Antibody replacements against a bacterial MoaD/ThiS family protein

The target, a bacterial MoaD/ThiS family protein: MSTGTATVRVELFGVPQLLTGRRQVEVPGRTLREVAGALAREFPALAGSVVDPATGWINGGYLFVVDGRFTRDPSCPVGPESSVLLVSAQAGGAS

The starting antibody Fv, numbered sequentially along each chain: VH: QVQLVQSGAEVKKPGASVKVSCKAFGYTFTSRYIHWVRQAPGQGLEWVGWINPNSGDTNYAQKFQGRVTMTRDTSISTAYMELSRLRSDDTAVYYCARYGNPESRSYIWGQGTMVTVSS VL: DIQMTQSPSSVSASVGDRVTIACRASESIYVAVNWYQQRPGKAPQLLIYAAYILESGVPSRFSGSGSGTDFTLTINSLQPEDFATYYCQQFYEDPYTFGGGTKLEIK

This is the structural model for those sequences.
């Protein structure tokens, strides 16, 4: 039952990967906004730097990809079978 | 094992239509979009469109709007692409593909269907 | 539609060379570009996802970079199996257009 209720697998690349030390994580959420909030709560290194606590959404240097499709919609639905990537908008190490 | 198996090669005359099938195996058919991509002999890849098998929604590249129809039959896990008013420059290999999941971000491709349009 | 302009259309190179292939998007697409390798008679295979993410099983001599409108695929120390055609593809918005391809031939 745990796979059918709220857990979404998120793969992390670039800065999110470096900050968490994780290539992938599982967090609750039925939308990308909920996933972003859960990422910040469960991984404090992402709060502020990757997820803006004031908006509950990802900062401008980051992107979600859901099932191979780019999206900017925080209400985009997600679930246990979704492929969700959180990537830096630029290659890591550039400044 | 996730797999897409396409219908066999077709030879058509100009002005005819062709319908290519793409049968899905090894996953929940409605969980991923099916994309169609073609490649004329010796030429590059050209995206034709996608279908969402769950809803039946489609989106086509502008070049094919009005000539292509993508459909599916969820009871047999099969997607279809029909291209009408065929011209000789529609001669190509037509691939169906779906987005790969966590083990691979690559699309999983069907084997391709050669469609030859000649008079 | 977003156009992907790929250059060069072909390149001749020797084993051991470094090869760079460029792709330019007609509008800013962040990092929403994939790179594929295609061998004759085969379906394309993903090399690089989202401009810089190396796909599992792809040799480390392949790398990708860029964001916005300008993207690069680099092959360091070219190997015999790398002679193929390479395509970029944007996935920022429909239609998910491909670049025109770069054929890499043995010199």
């Amino acid at each position: 039952m745990s796979t059918g209720t709220a857990t979404v697998r998120v793969e992390l690349f670039g800065v999110p990967q470096l900050l968490t030390g994780r290539r992938q994580v599982e967090v609750p959420g039925r939308t990308l906004r909920e996933v972003a909030g859960a990422l910040a709560r469960e991984f404090p290194a992402l709060a502020g730097s990757v997820v803006d606590p004031a908006t509950g959404w990802i900062n401008g240097g980051y992107l979600f990809v859901v099932d191979g499709r780019f999206t900017r919609d925080p209400s985009c639905p997600v679930g246990p079978e979704s492929s969700v990537l959180l990537v830096s908008a630029q290659a890591g190490g550039a400044s | 094992q996730v797999q897409l198996v396409q219908s066999g090669a077709e030879v058509k005359k100009p002005g005819a239509s062709v319908k290519v099938s793409c049968k899905a195996f090894g996953y929940t058919f409605t969980s991923r979009y099916i994309h169609w991509v073609r490649q004329a002999p010796g030429q590059g890849l050209e995206w034709v469109g996608w279908i969402n098998p769950n809803s039946g929604d489609t989106n086509y590249a502008q070049k094919f709007q009005g000539r292509v129809t993508m459909t599916r039959d969820t009871s047999i896990s099969t997607a279809y692409m029909e291209l009408s008013r065929l011209r000789s420059d529609d001669t190509a290999v037509y691939y169906c593909a779906r987005y790969g999941n966590p083990e691979s971000r690559s699309y999983i491709w069907g084997q391709g269907t050669m469609v030859t349009v000649s008079s | 539609d977003i156009q992907m302009t790929q250059s060069p259309s072909s390149v001749s190179a020797s084993v051991g060379d470094r090869v760079t292939i460029a792709c330019r998007a007609s509008e800013s697409i962040y990092v929403a570009v994939n790179w594929y390798q295609q061998r004759p008679g085969k379906a394309p295979q993903l090399l690089i996802y989202a401009a810089y993410i190396l796909e599992s099983g792809v040799p480390s001599r392949f790398s990708g970079s860029g964001s916005g409108t300008d993207f690069t695929l680099t092959i360091n120390s070219l190997q015999p199996e790398d002679f193929a055609t390479y395509y970029c593809q944007q996935f920022y918005e429909d239609p998910y257009t491909f670049g025109g391809g770069t054929k890499l031939e043995i010199k």

All structures and outcomes here are computed, with a predicted interface score, rather than an experiment, deciding each comparison.

1. Problem: What happens with heavy p.Arg105His and light p.Tyr30Glu together? Solution: The pair is predicted to be beneficial and is carried forward. Heavy Arg105 forms a salt bridge with target Glu11, whereas histidine hydrogen-bonds to it and also rests against target Leu85. Light Glu30 keeps the tyrosine's contact with target Leu63 and adds a salt bridge to target Arg72, while light Phe91 gains target Phe70. Both charge pairing and packing may help, but neither replacement is isolated.

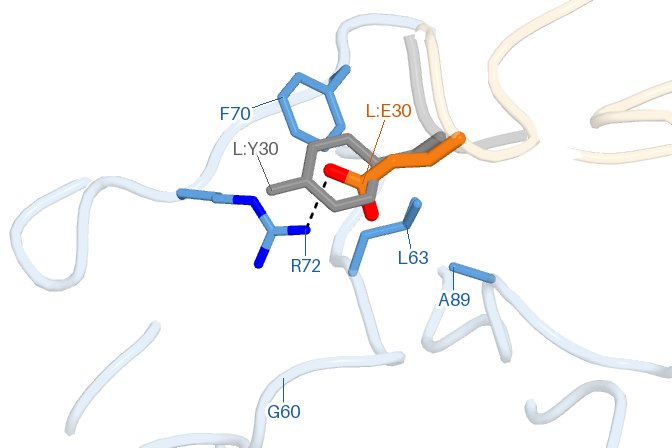
Light p.Tyr30Glu, with the old side chain gray, the new one orange, and target residues including Leu63, Phe70 and Arg72 blue. The close-ups each come from a single predicted structure, whose polar contacts are dashed; the text follows the consensus of the predictions, so the two can differ.

2. Problem: How do heavy p.Trp50Glu and light p.Tyr96Trp fare? Solution: They rank far lower than the best design so far and are dropped. Both original rings graze target Arg69, and light Tyr96 also brushes target Gly68. Glutamate might seem a natural partner for arginine, but the variant cannot be placed reliably, so its contacts offer no explanation.

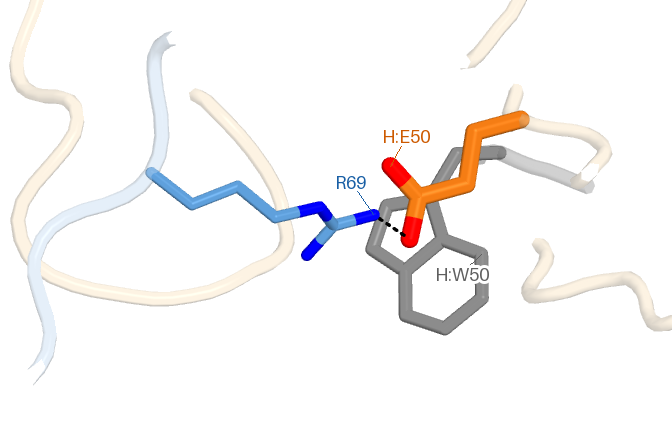
Heavy p.Trp50Glu beside target Arg69.

3. Problem: What does shortening an acidic side chain in CDR-H3, heavy p.Glu103Asp, do? Solution: It is predicted to be neutral and is not adopted. Glutamate has no steady partner, while aspartate forms a salt bridge with target Arg9. The cost of shedding water from both charges may offset their attraction.

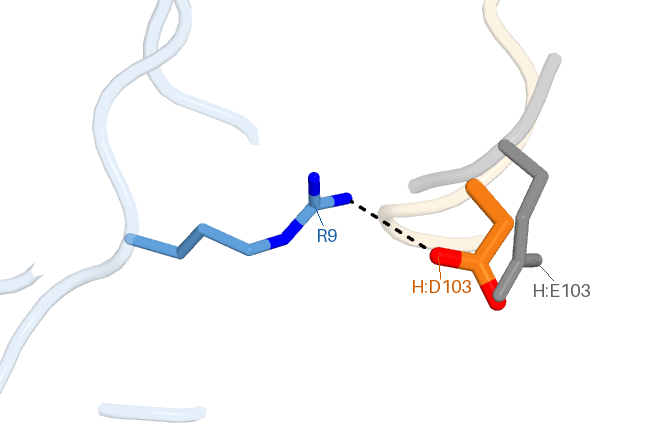
Heavy p.Glu103Asp with target Arg9.

4. Problem: What follows from removing a CDR-L2 hydroxyl with light p.Tyr52Phe? Solution: The predicted effect is negative, so tyrosine stays. Tyrosine lies against target Val87 and Ala91 and hydrogen-bonds to the backbone of target Ser88; phenylalanine retains only Val87. The hydroxyl probably anchors the ring, and a new hydrogen bond from heavy Ser31 to target Glu81 does not compensate.

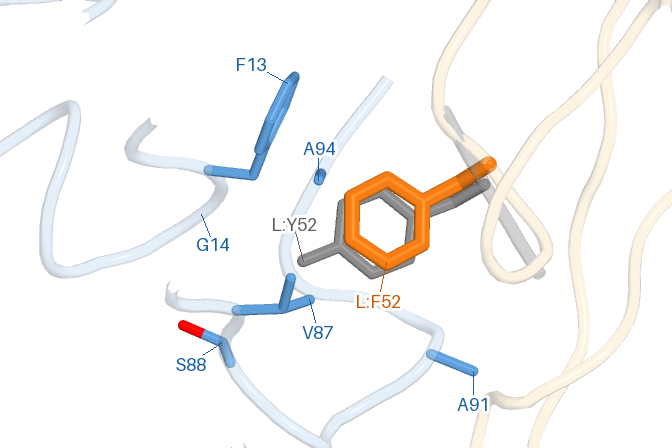
Light p.Tyr52Phe among target Val87, Ser88 and Ala91.

5. Problem: How does heavy p.His105Met compare? Solution: It brings a large predicted loss and is discarded. Histidine, in CDR-H3, hydrogen-bonds to target Glu11 and touches target Leu85. The variant yields no trustworthy arrangement, but since arginine and histidine both engage Glu11, methionine's lack of a side-chain hydrogen-bond donor is a plausible cause.

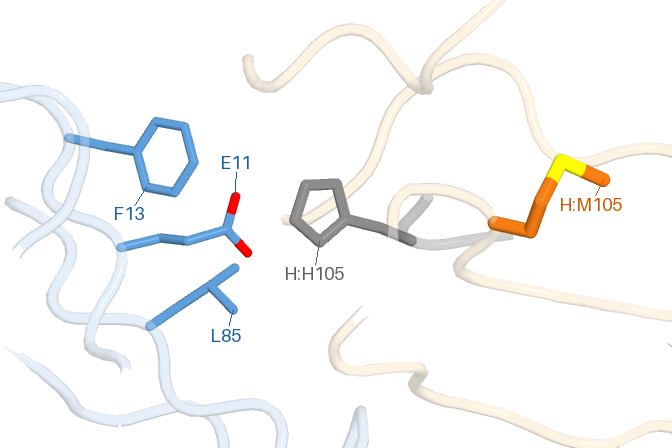
Heavy p.His105Met, laid onto the earlier design's pose, with target Glu11, Phe13 and Leu85.

6. Problem: What comes of heavy p.Tyr107Asn with light p.Phe91Tyr? Solution: The pair is far inferior by the score and is set aside. Heavy Tyr107 only skims target Gly68, while light Phe91 sits against target Val65 and Phe70. A hydroxyl may suit that nonpolar patch poorly, but with two replacements and no dependable model of the complex, the cause stays open.

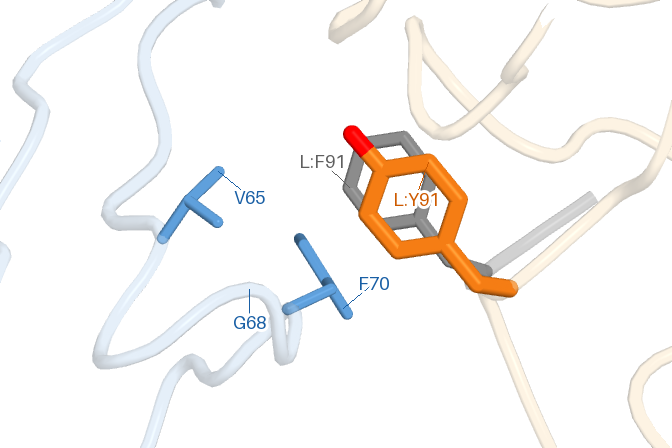
Light p.Phe91Tyr, superimposed on the earlier design's pose, with target Val65, Gly68 and Phe70.

7. Problem: What is the effect of heavy p.Arg32Asn in CDR-H1? Solution: The design ranks far lower, and arginine remains. Arginine lies against target Asp67, forms a salt bridge with it and hydrogen-bonds to the backbone of target Glu81. Asparagine hardly reaches Asp67, suggesting that this site needs length and positive charge.

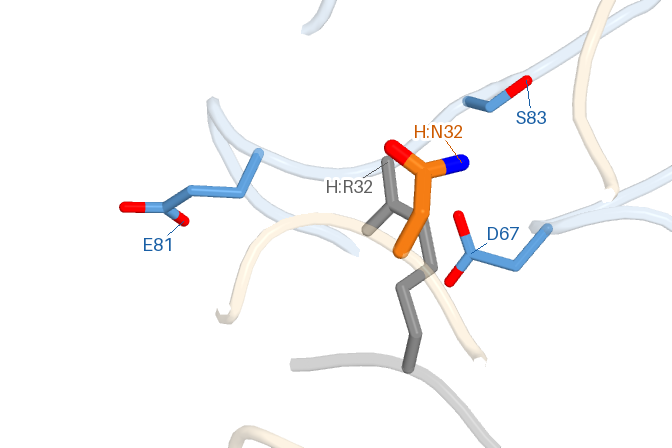
Heavy p.Arg32Asn with target Asp67, Glu81 and Ser83.

8. Problem: How does a larger CDR-L1 side chain, light p.Ala32Val, fare? Solution: It gives a predicted gain and joins the best design so far. Alanine makes no lasting contact, whereas valine reaches target Phe70, and light Ile53 additionally meets target Val87. The extra methyl groups probably fill space beside the aromatic ring.

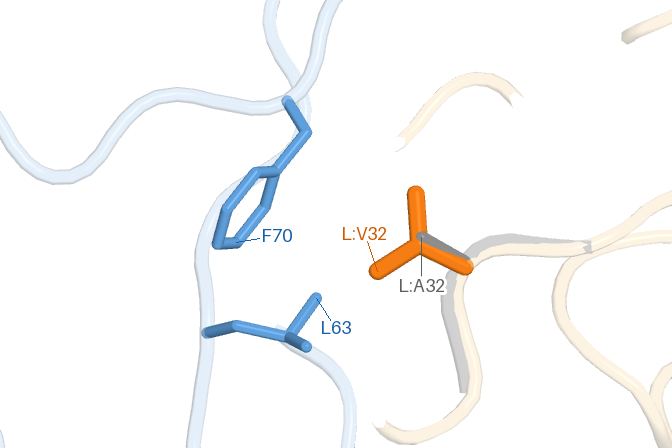
Light p.Ala32Val beside target Leu63 and Phe70.

9. Problem: What happens when heavy p.Glu103Asp accompanies light p.Tyr49Phe? Solution: The combination is superior by the score, and both are kept. At light framework position 49, tyrosine touches target Leu85, and phenylalanine adds target Phe13. Heavy Glu103 grazes target Arg9, while aspartate now has no steady contact. Its neutral result in trial 3 points toward the light replacement, perhaps through removing a hydroxyl from nonpolar surroundings, although the background has since changed.

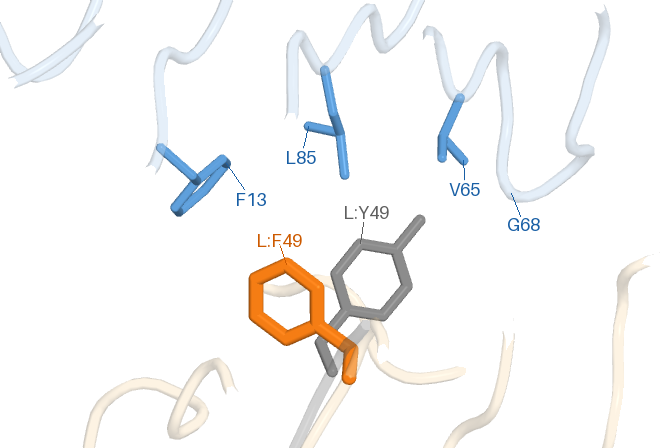
Light p.Tyr49Phe among target Phe13, Val65 and Leu85.

10. Problem: Where do heavy p.Tyr99Leu and light p.Phe91Trp lead? Solution: They are predicted to be strongly deleterious, and neither is retained. Heavy Tyr99 covers target Asp67, Gly68 and Ser83, but leucine merely brushes Gly68. Light Trp91 preserves the contacts with target Val65 and Phe70. Although heavy Asn101 gains target Leu85, heavy Arg32 loses its bond to target Glu81, and target Glu11 loses heavy His105 and sits near the like-charged heavy Asp103. Losing the tyrosine may unsettle the heavy loops, though tryptophan's bulk could also contribute.

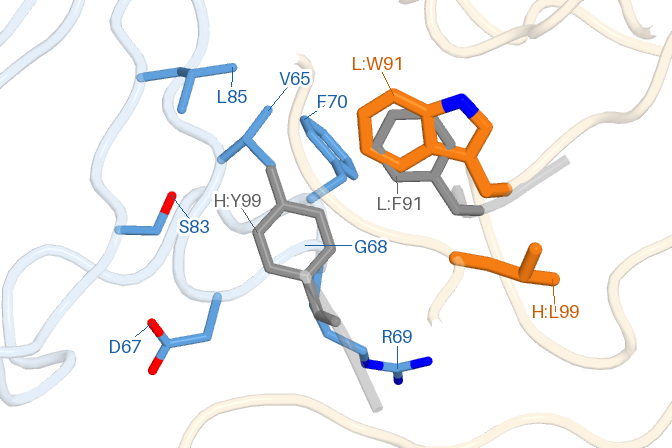
Light p.Phe91Trp and heavy p.Tyr99Leu with target Val65, Asp67, Gly68, Phe70 and Ser83.

11. Problem: What does light p.Phe49Leu change? Solution: The design ranks about level, so phenylalanine stays. Leucine keeps target Leu85 but gives up target Phe13, while heavy Tyr33 gains a hydrogen bond to target Arg69. Nonpolar character may therefore matter more here than the Phe13 contact itself.

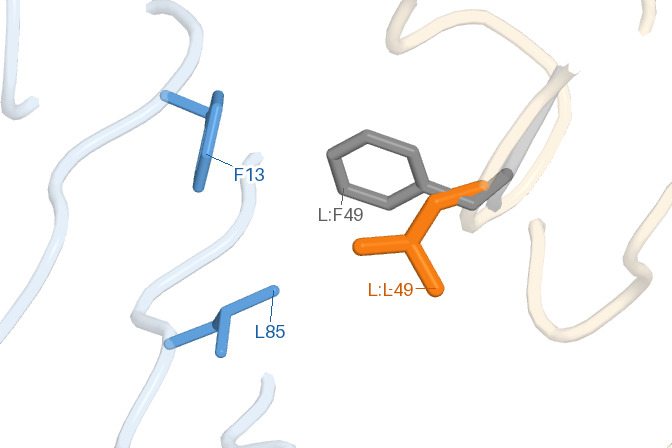
Light p.Phe49Leu with target Phe13 and Leu85.

12. Problem: How do heavy p.Tyr33Arg and light p.Glu30Ala compare with the best design so far? Solution: The result is a predicted loss, and both are dropped. Heavy Arg33 touches target Arg69 as tyrosine does, but brings two positive charges together. Light Ala30 forfeits the salt bridge to target Arg72 and scarcely meets target Leu63. Elsewhere, light Phe49 trades target Phe13 for Val65, and heavy His105 loses its packing against target Glu11. Either charge change could be responsible.

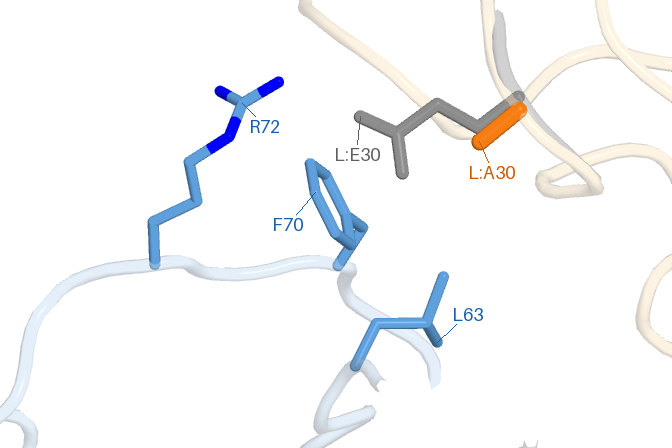
Light p.Glu30Ala with target Leu63, Phe70 and Arg72.

13. Problem: What about light p.Tyr92Phe and light p.Tyr96Trp, both in CDR-L3? Solution: This variant is inferior by the score and is not kept. Either ring at light position 92 contacts target Phe70. Light Tyr96 grazes target Arg69, while tryptophan finds no stable partner. These small differences do not clearly explain the result.

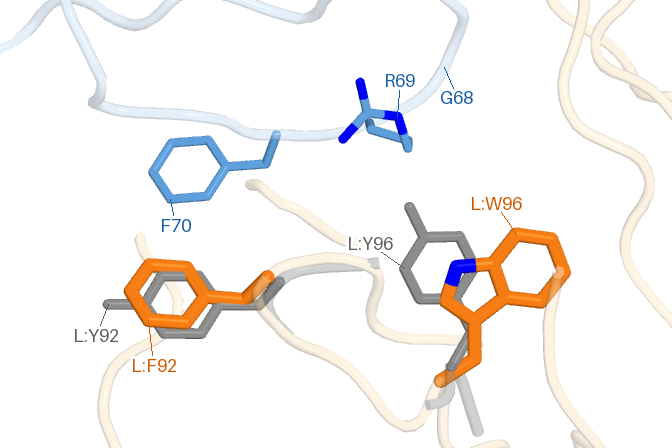
Light p.Tyr92Phe and p.Tyr96Trp with target Gly68, Arg69 and Phe70.

14. Problem: And if light p.Tyr96Trp comes with heavy p.Tyr99Phe? Solution: The predicted effect is strongly negative, and both tyrosines stay. Heavy Phe99 still covers target Asp67, Gly68 and Ser83, and light Trp96 again loses a faint touch on target Arg69, so the contacts leave the size of the loss unexplained. Comparison with trial 13 suggests that the hydroxyl matters more on heavy Tyr99 than on light Tyr92, at least alongside this tryptophan.

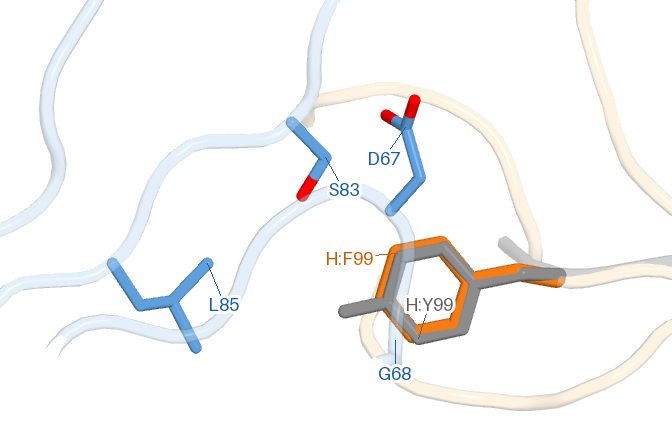
Heavy p.Tyr99Phe among target Asp67, Gly68 and Ser83.

15. Problem: What results from light p.Val31Trp with light p.Asp94Lys? Solution: A large predicted loss rules the pair out. Light Val31 rests on target Ala89, and light Asp94 forms a salt bridge with target Arg69. Crowding by tryptophan and repulsion by lysine are both plausible, but the variant's placement is too uncertain to tell.

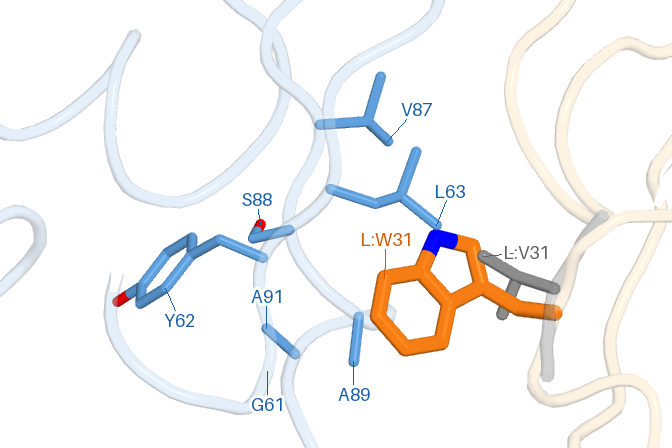
Light p.Val31Trp with target Leu63, Val87 and Ala89.

16. Problem: How does the design respond to light p.Phe49Tyr with light p.Tyr52Phe? Solution: It ranks far lower, and neither is adopted. Light Tyr49 keeps target Leu85 but loses Phe13. Light Phe52 retains target Val87, exchanges Gln90 for Ala91 and loses the backbone bond to Ser88. Heavy His105 also stops packing against target Glu11, though heavy Tyr33 gains a hydrogen bond to target Arg69. Trials 4 and 9 suggest that both hydroxyl changes contribute.

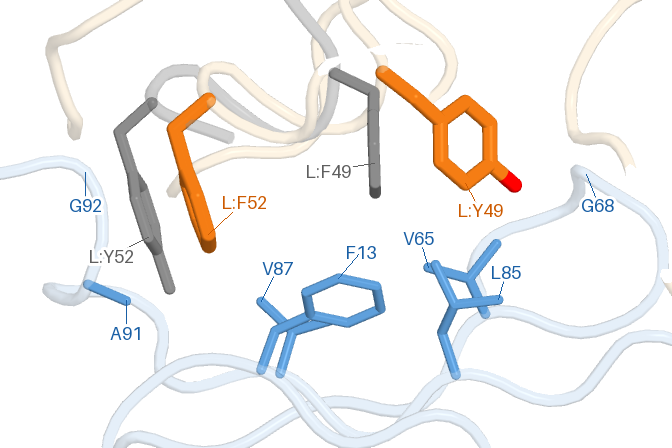
Light p.Tyr52Phe and p.Phe49Tyr with target Phe13, Leu85, Val87 and Ala91.

The overall best design comes from trial 9 and ranks far higher than the start, with a confidently predicted interface. It carries heavy p.Glu103Asp and p.Arg105His, and light p.Tyr30Glu, p.Ala32Val and p.Tyr49Phe.

Its sequence: VH: QVQLVQSGAEVKKPGASVKVSCKAFGYTFTSRYIHWVRQAPGQGLEWVGWINPNSGDTNYAQKFQGRVTMTRDTSISTAYMELSRLRSDDTAVYYCARYGNPDSHSYIWGQGTMVTVSS VL: DIQMTQSPSSVSASVGDRVTIACRASESIEVVVNWYQQRPGKAPQLLIFAAYILESGVPSRFSGSGSGTDFTLTINSLQPEDFATYYCQQFYEDPYTFGGGTKLEIK

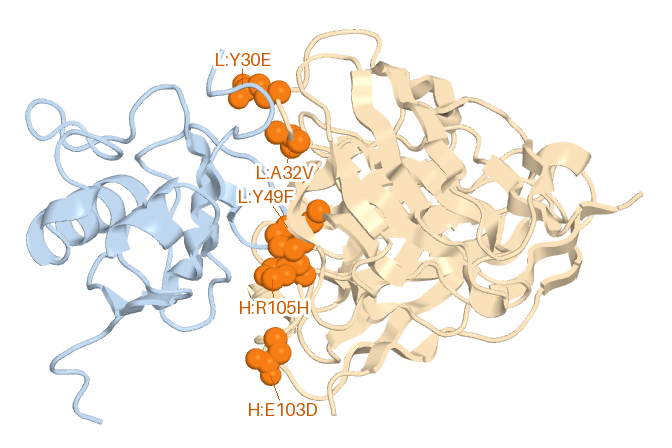
The final complex, with the target pale blue, the binder pale orange and side chains that differ from the start as orange spheres.

What, then, does this target want? The predictions favor complementary partners for its charges: heavy Arg32 for target Asp67, a hydrogen-bonding heavy His105 for target Glu11 and, on evidence from paired replacements only, acidic light residues 30 and 94 for target Arg72 and Arg69. They favor nonpolar side chains on its hydrophobic surface: light Val32 and Phe91 at target Phe70, and phenylalanine or leucine at light position 49 against target Leu85. Tyrosine is preferred at light position 52, where it bonds to the target backbone, and probably at heavy position 99, over target Asp67, Gly68 and Ser83.

The predictions disfavor stripping those polar anchors. Less certainly, since these replacements come in pairs, they also disfavor positive charge near target Arg69 and larger side chains at light positions 31, 91 and 96.